Interviewer: The target is a type VI secretion protein from Intrasporangiaceae: MDAFMKFDGIEGSSQSKDHKGAVDVLSWNWGVTTPTNGSGSGGSSGRPRAHEFRIVHHYDLASPHLASFAATGKHLKDATLNVAHSGARKDFLTVTMKDLVVTEVLVSGDEDDVDEEVALQPAWIRFDYAEPGPGGGASGRTSSVTWDIRSNKMG

The starting minibinder is: MKDDENKQITIDKGGFRYIIFLNRKGDKIYITVRILDLKDDGAERYSLFAKYNLKKDKITAAVVKSKAQ

A model of the two together, with the target as the first chain:
């Protein structure tokens, strides 16, 4: 799978024609946890917790700017992750985030690479899934969800 | 793990949830772990990043971070 993240106002080093100015993402993860009481009762005992959105990428043009946002606490307006199957012409997943804080930038080097992990805390997140059609055309089905994390409201 | 393969493993032990992400790109496996305190609404207590070099059969980078409350 190929993944790209574009940060508003920050130029990354991606050579992708479809994602110019993006960051080439090596790995990413996000999740939500709803605590239980641990007794096996099946009921939820707490509010859902949205975890930070994390990416790993090779150090690139975006890296000094991301470090600056982490150090200052300034908010990014937007970030968008696009995911496509390797060699595919269309993204099957788009993650849109708004009003983000960069909570963590960790840089590590070894003999091969300089790598960076970035943690993001958005106030708002949206997932858009686009199912491929049988002929590879526009007949695919879609599904989406939006979460206003600050207010804990789902859309 | 095959090239370009991703795996997620979840282990619940001792009131903690360990979520392990493995992403292979070429001769590297990128490893991220989230460690959540299930007794505190799933609060993330620790995270780990590691990079495993398949060609050299060793970890070549690792960071462990405590997530302050």
């Amino acid at each position: 799978m190929d993944a790209f993240m574009k940060f508003d106002g920050i130029e990354g080093s991606s050579q992708s024609k479809d994602h110019k100015g993006a960051v080439d993402v090596l790995s990413w993860n996000w999740g939500v946890t709803t605590p239980t009481n641990g007794s096996g009762s099946g009921g939820s005992s707490g509010r859902p917790r949205a975890h930070e959105f994390r990416i790993v990428h090779h150090y690139d043009l975006a890296s000094p700017h991301l470090a600056s946002f982490a150090a200052t606490g300034k908010h990014l307006k937007d970030a968008t992750l696009n995911v496509a199957h390797s060699g595919a012409r269309k993204d099957f997943l788009t993650v849109t985030m708004k009003d983000l804080v960069v909570t963590e930038v960790l840089v590590s080097g070894d003999e091969d690479d300089v790598d960076e992990e970035v943690a993001l805390q958005p106030a708002w997140i949206r997932f858009d899934y686009a199912e491929p059609g049988p002929g590879g055309g526009a007949s695919g089905r879609t599904s989406s969800v939006t979460w206003d994390i600050r207010s804990n409201k789902m859309g | 793990m095959k090239d370009d393969e991703n795996k997620q493993i979840t282990i619940d032990k001792g009131g903690f949830r360990y979520i392990i992400f493995l992403n292979r790109k070429g001769d590297k496996i990128y490893i991220t772990v989230r460690i959540l305190d299930l007794k505190d609404d799933g609060a993330e207590r620790y995270s780990l990043f590691a990079k495993y070099n398949l060609k050299k059969d060793k970890i070549t980078a690792a960071v462990v971070k405590s997530k302050a409350q």

Designer: All structures and binding effects here are predicted by computation rather than measured in a laboratory.

Interviewer: Binder G42 only grazes target T33, R49 and H51. Which way does G42E shift affinity?

Designer: Neither way; predicted affinity is about unchanged, so the starting design remains the current lead. The glutamate hydrogen-bonds to target T33 and rests against P35, but these contacts apparently bring little net benefit.

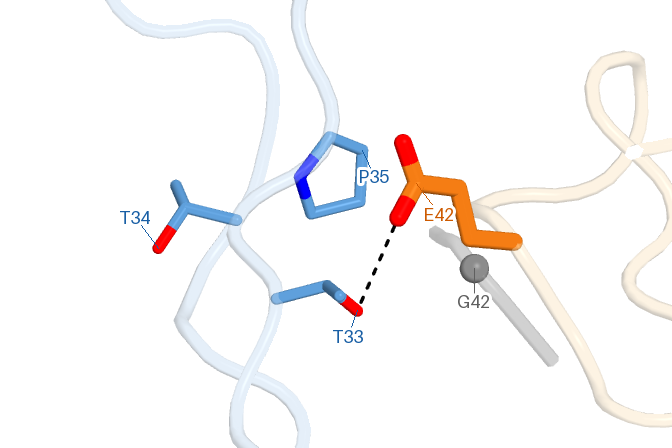
G42E near target T33, T34 and P35, with the old side chain gray, the new one orange and target residues blue. Only one of the repeated predictions is pictured each time, with dashes for its possible hydrogen bonds; only those that persist from model to model count as bonds in the text.

Interviewer: Binder L36 packs against target H51. What's your best estimate for L36K?

Designer: It weakens binding, by this estimate. The lysine keeps the packing and adds a hydrogen bond to H51, but binder D41 loses its backbone hydrogen bond to target R49. A positive charge may sit poorly near that arginine.

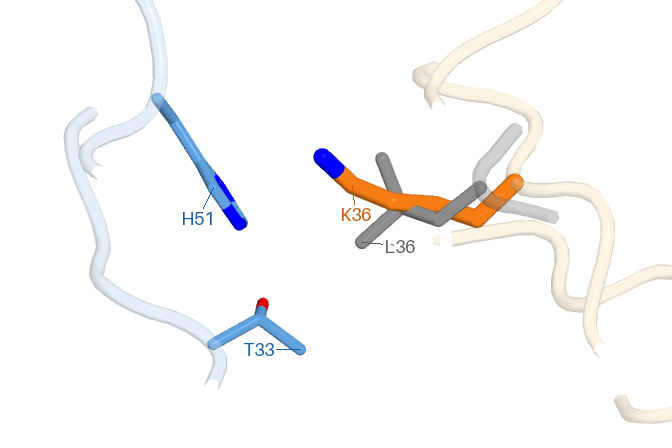
L36K beside target T33 and H51.

Interviewer: Binder K67 forms a salt bridge with target E52, close to the positive R54. Is binding gained or reduced with K67R?

Designer: Neither; it's predicted to stay about level. Arginine bridges to both target E52 and E104, yet trading one positive side chain for another seems to matter little here.

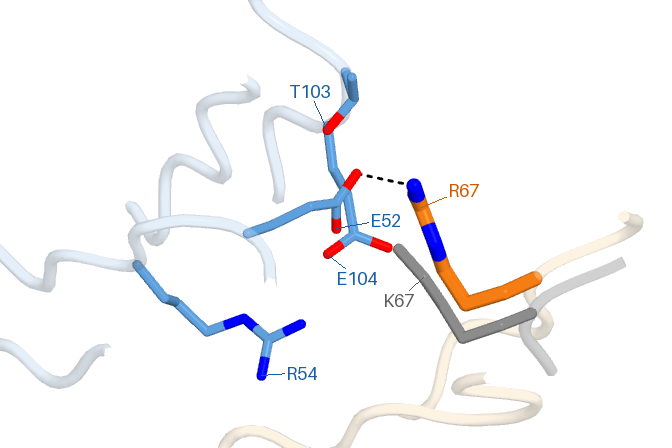
K67R among target E52, R54, T103 and E104.

Interviewer: Binder A61 hardly reaches target S108. Would A61K strengthen the grip?

Designer: Yes, the predicted grip is much stronger, and this mutant becomes the current lead. The lysine hydrogen-bonds to the side chain and backbone of target S108, packs against S108 and D110, and forms salt bridges with D110 and D115. It probably helps by reaching an acidic patch that alanine is too short and uncharged to use.

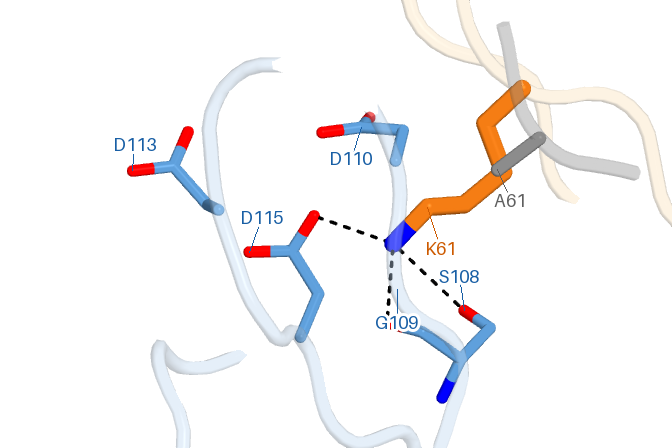
A61K with target S108, G109, D110, D113 and D115.

Interviewer: Binder F21 lies against target N29, G42 makes only glancing contact, and E44 pairs with target R54. How's binding affected by F21M+G42D+E44Y?

Designer: Very negatively, in the prediction. Methionine still packs against N29, the aspartate finds no steady partner, and tyrosine replaces the R54 salt bridge with a hydrogen bond. Binder R34 also loses its bond to the N29 backbone. The lost charge pair could matter, but this mutant can't separate the swaps.

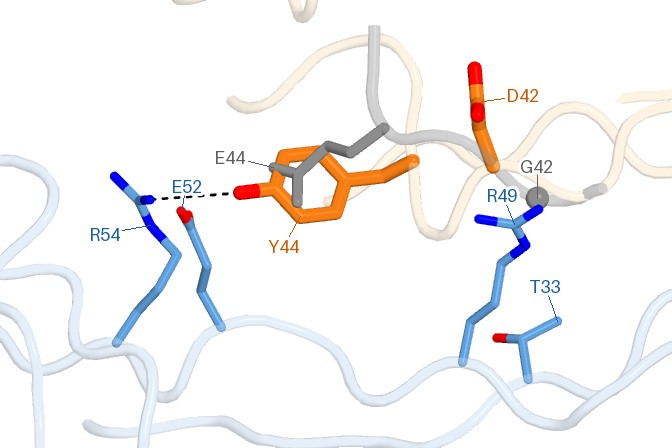
E44Y and G42D near target T33, R49, E52 and R54.

Interviewer: Binder L36 rests on target H51, A43 brushes R49, and K51 bridges to D110, D113 and D115. Where does L36Y+A43E+K51R send affinity?

Designer: Downward; predicted affinity drops sharply. The complex can't be modelled with confidence, so there are no reliable new contacts to explain the drop or single out a swap.

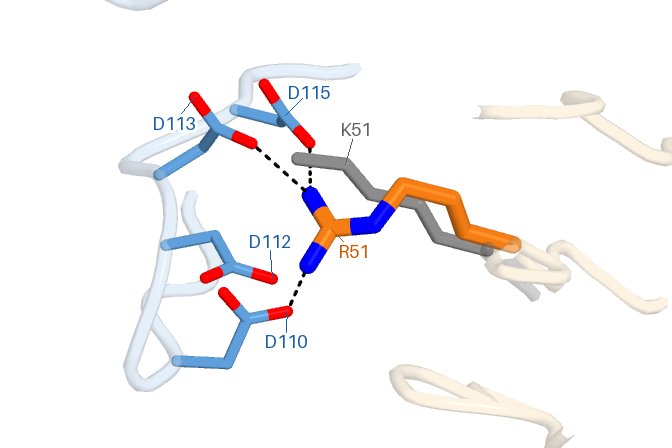
K51R with target D110, D112, D113 and D115.

Interviewer: Binder S47 scarcely meets target R54. Do you estimate that S47K strengthens, weakens or preserves binding?

Designer: Weakens, by this estimate. The lysine forms salt bridges with target E52 and E104 but presses against the positive R54. Binder F49 and K65 both lose contact with target E117, so a longer side chain here may disrupt its neighbors.

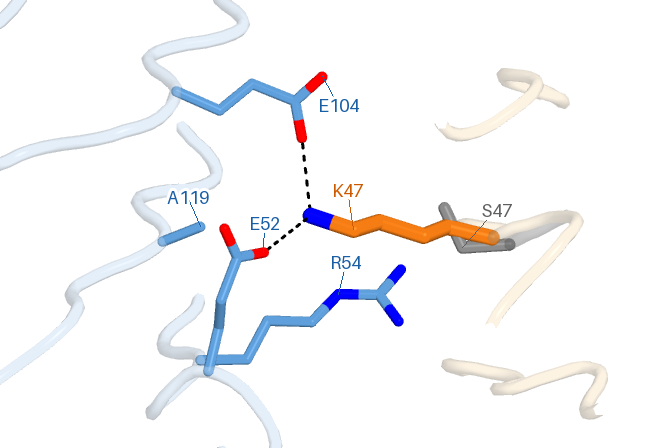
S47K among target E52, R54, E104 and A119.

Interviewer: Binder T60 hydrogen-bonds to target D110 and packs against D110 and E111. Is binding gained or reduced with T60K?

Designer: Greatly reduced, according to the model. Despite the acidic surroundings, the lysine makes no lasting contact, and binder K61 loses its hydrogen bonds to target S108. Compact packing at position 60 may help hold K61 in place.

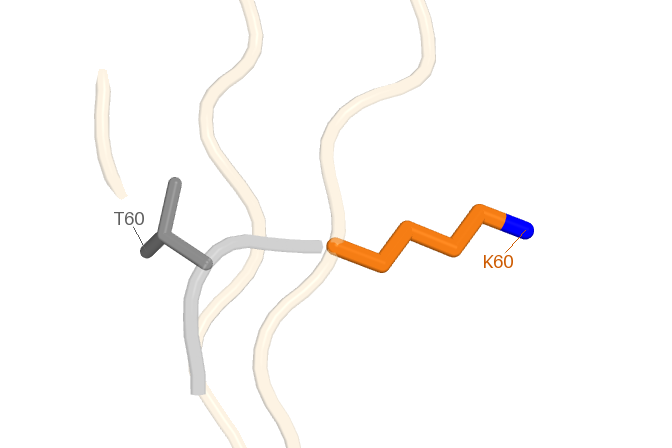
T60K, with the old binder laid onto the new pose and no target residue near enough to draw.

Interviewer: Binder A43 sits just within reach of target R49. Would A43V tighten the grip?

Designer: No, predicted binding stays roughly where it was. Valine only brushes R49 too, so the extra bulk seems to find nothing to pack against.

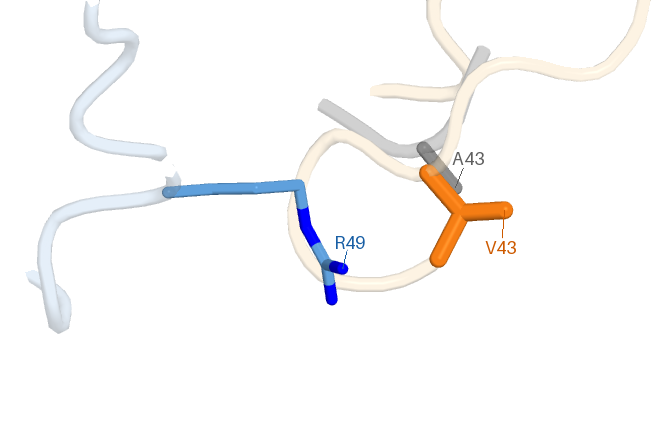
A43V beside target R49.

Interviewer: Binder K25 hydrogen-bonds to the backbone of target M1 and leans on L26. How's binding affected by K25E?

Designer: Negatively, the model suggests. Glutamate keeps the L26 packing and bonds to target H58, but it can't donate a hydrogen bond to the M1 backbone as lysine does. Binder D4 also loses contacts with target M1 and S86, so this edge probably loosens.

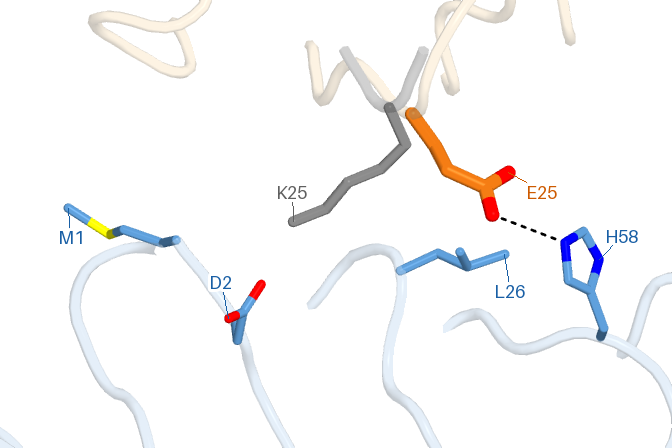
K25E near target M1, D2, L26 and H58.

Interviewer: The ring of binder F21 packs against target N29. Predict the direction for F21Q.

Designer: Downward; affinity likely drops. Glutamine hydrogen-bonds to target N29 and the W28 backbone, but binder R34 loses its bond to the N29 backbone and its packing against R54. The ring may support an arrangement worth more than the new polar contacts.

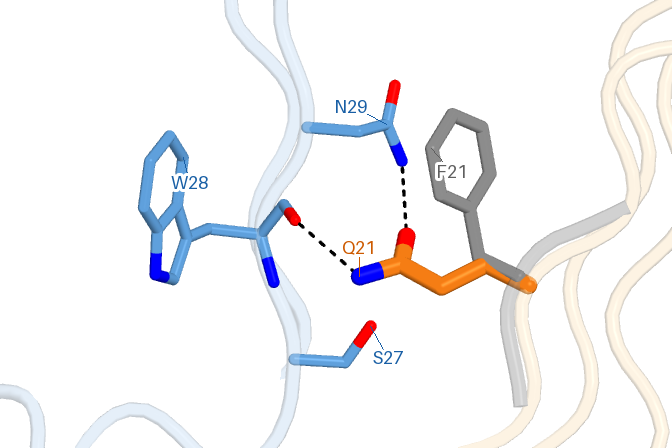
F21Q beside target S27, W28 and N29.

Interviewer: Binder G42 still just skims target T33, R49 and H51. What's your estimate for G42D alone?

Designer: It strengthens binding, by this estimate, and becomes the current lead, with A61K retained. Aspartate hydrogen-bonds to target T33 and packs against T33 and P35, while binder D41 gains hydrogen bonds to N37. It may seat this loop better than the longer glutamate, though that swap predates A61K. The loss with F21M+G42D+E44Y therefore probably reflects the other swaps or the combination.

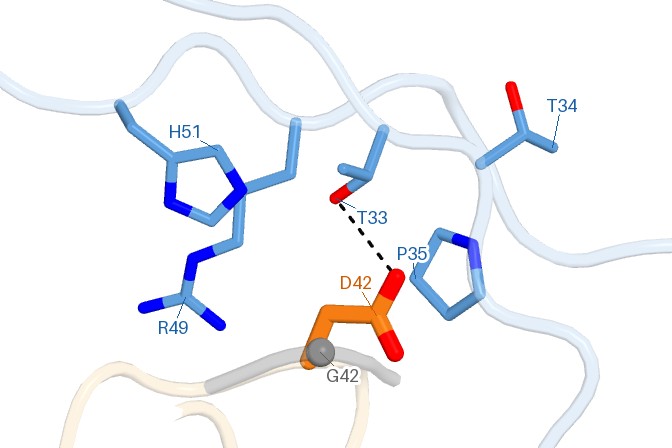
G42D with target T33, T34, P35, R49 and H51.

Interviewer: Binder D3 has no regular partner, while A43 and S47 graze target R49 and R54, respectively. Is binding gained or reduced with D3K+A43E+S47K?

Designer: Reduced, in the prediction. Binder K3 finds no partner either, E43 pairs with target R49, and K47 bridges to E52 and E104. Binder D4, however, loses its hold on target M1 and S86. S47K is unfavorable alone and may contribute again.

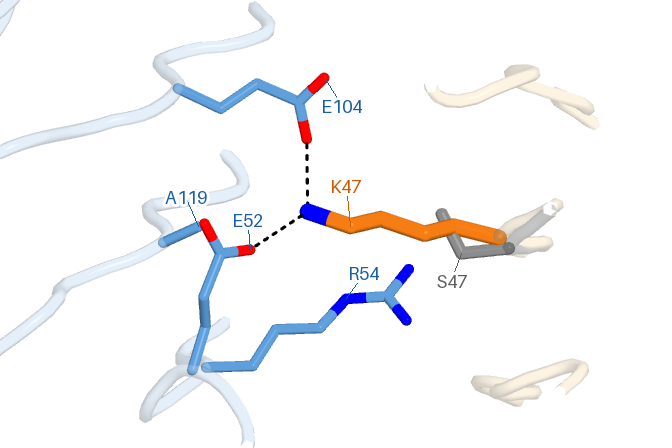
S47K near target E52, R54, E104 and A119.

Interviewer: Binder L38 brushes target N37 and G38, and S47 brushes R54. Binder K65, near target R54, packs against E104 and L106 and bridges to E104 and E117. Would L38S+S47D+K65Y strengthen the grip?

Designer: No, it weakens the modelled grip. Serine makes little contact, and aspartate pairs with target R54 but sits near the negative E104. Tyrosine keeps only the L106 packing, and binder D41 loses its bonds to target N37. Giving up the K65 salt bridges is one plausible cost among several.

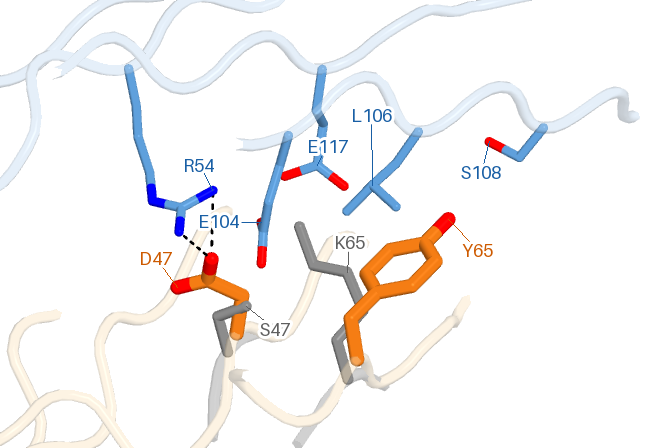
K65Y and S47D with target R54, E104, L106, S108 and E117.

Interviewer: Binder K25 bonds to the target M1 backbone, F49 packs against V56, D115 and E117, and K56 bridges to E111 and D112. How's binding affected by K25L+F49W+K56N?

Designer: Very negatively, as computed. Leucine packs against target L26 without the M1 bond, tryptophan touches the same residues as phenylalanine, and asparagine offers only a hydrogen bond to E111. Removing lysines from an interface with so many acidic partners may hurt, though no swap is isolated.

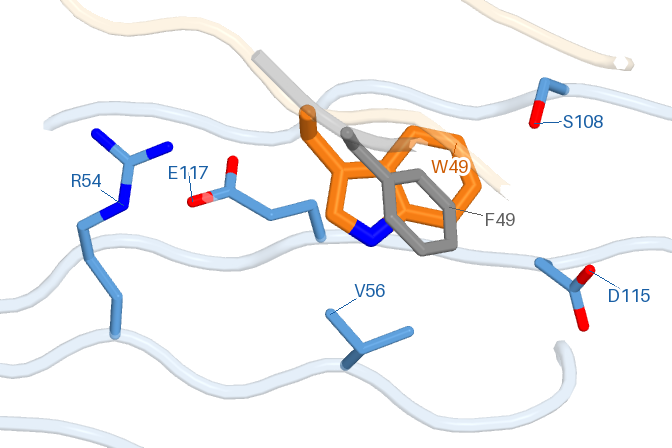
F49W among target R54, V56, S108, D115 and E117.

Interviewer: Binder T60 bonds to target D110 and packs against D110 and E111. Binder K65 bridges to target E104 and E117, and K67 to E52 and E104, both near R54. Which way does T60I+K65R+K67Y shift affinity?

Designer: Upward; affinity likely rises, and this mutant becomes the current lead. Isoleucine keeps the packing without the hydrogen bond. Arginine preserves the E104 and E117 salt bridges and packs against target L106. Tyrosine hydrogen-bonds to R54 and E104 and rests on E104. Removing a positive charge beside R54 may help, but the credit belongs to the set.

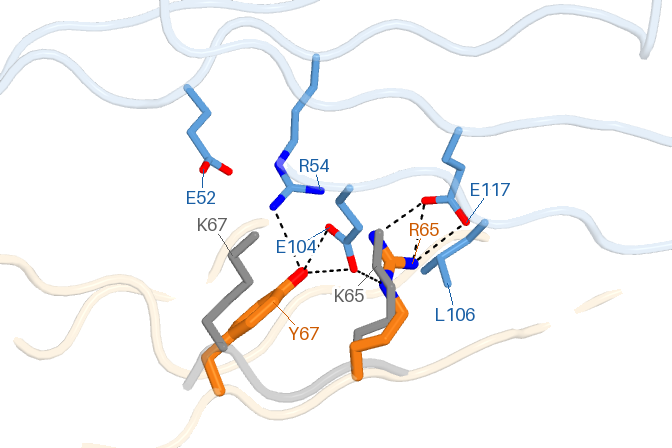
K65R and K67Y with target E52, R54, E104, L106 and E117.

Interviewer: Binder R34 hydrogen-bonds to target N29 and the E52 backbone, and packs against R54 despite their like charges. What do you estimate for R34Y?

Designer: Much weaker binding, by this estimate. Tyrosine hydrogen-bonds to and packs against both N29 and R54, but the E52 backbone bond disappears, and binder L38 and D41 lose their bonds to target N37. Arginine's reach to that backbone probably matters more than the repulsion.

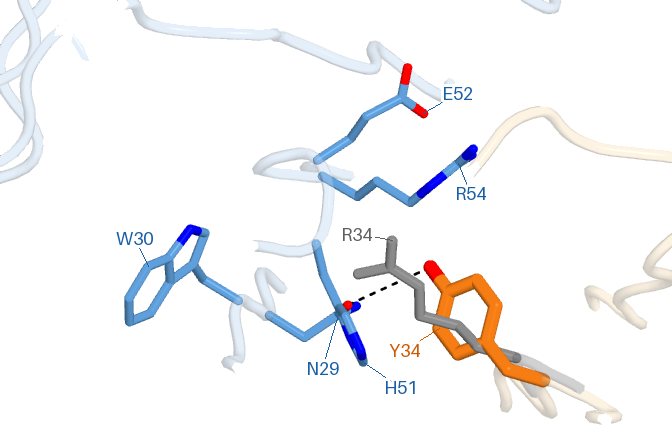
R34Y among target N29, W30, H51, E52 and R54.

Interviewer: Binder K39, in a loop, only skims target N37. Is binding gained or reduced with K39E?

Designer: Neither; it's predicted to be about unchanged, so the current lead stands. Glutamate also just skims N37, suggesting that charge matters little this far out.

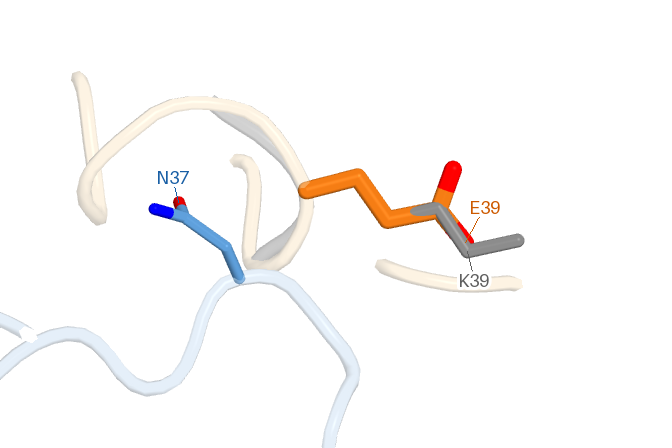
K39E beside target N37.

Interviewer: Which design comes out best overall?

Designer: The one carrying G42D+T60I+A61K+K65R+K67Y. Its interface is confidently modelled, and it is predicted to bind far better than the starting design.

Its sequence is: MKDDENKQITIDKGGFRYIIFLNRKGDKIYITVRILDLKDDDAERYSLFAKYNLKKDKIIKAVVRSYAQ

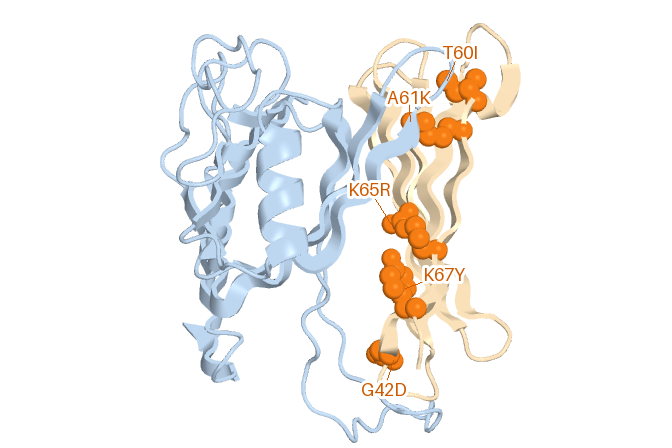
The final complex, with the target pale blue, the binder pale orange and side chains that differ from the start as orange spheres.

Interviewer: What does this target want from a binder?

Designer: The predictions favor positive side chains facing the target's acidic stretch from D110 to D115. Binder K61 has the clearest support, and K28, K51, K56 and K58 also form salt bridges there. Position 60 seems to need compact packing, from threonine or isoleucine.

Around target R54, E104 and E117, they favor a mix: arginine at binder position 34, a positive side chain at 65, and tyrosine at 67, at least alongside I60 and R65. Binder E44 pairs with target R54, and F49 packs against V56, though neither is changed alone. Elsewhere they favor aspartate at binder position 42 against target T33 and P35, phenylalanine at 21 against N29, leucine at 36 against H51, and lysine at 25 for the M1 backbone.

They argue against lysine at binder positions 36, 47 and 60, glutamate at 25, glutamine at 21 and tyrosine at 34. Most of those swaps make new contacts while breaking existing ones nearby, so the predictions favor additions that suit the local chemistry and leave the surrounding interface largely intact.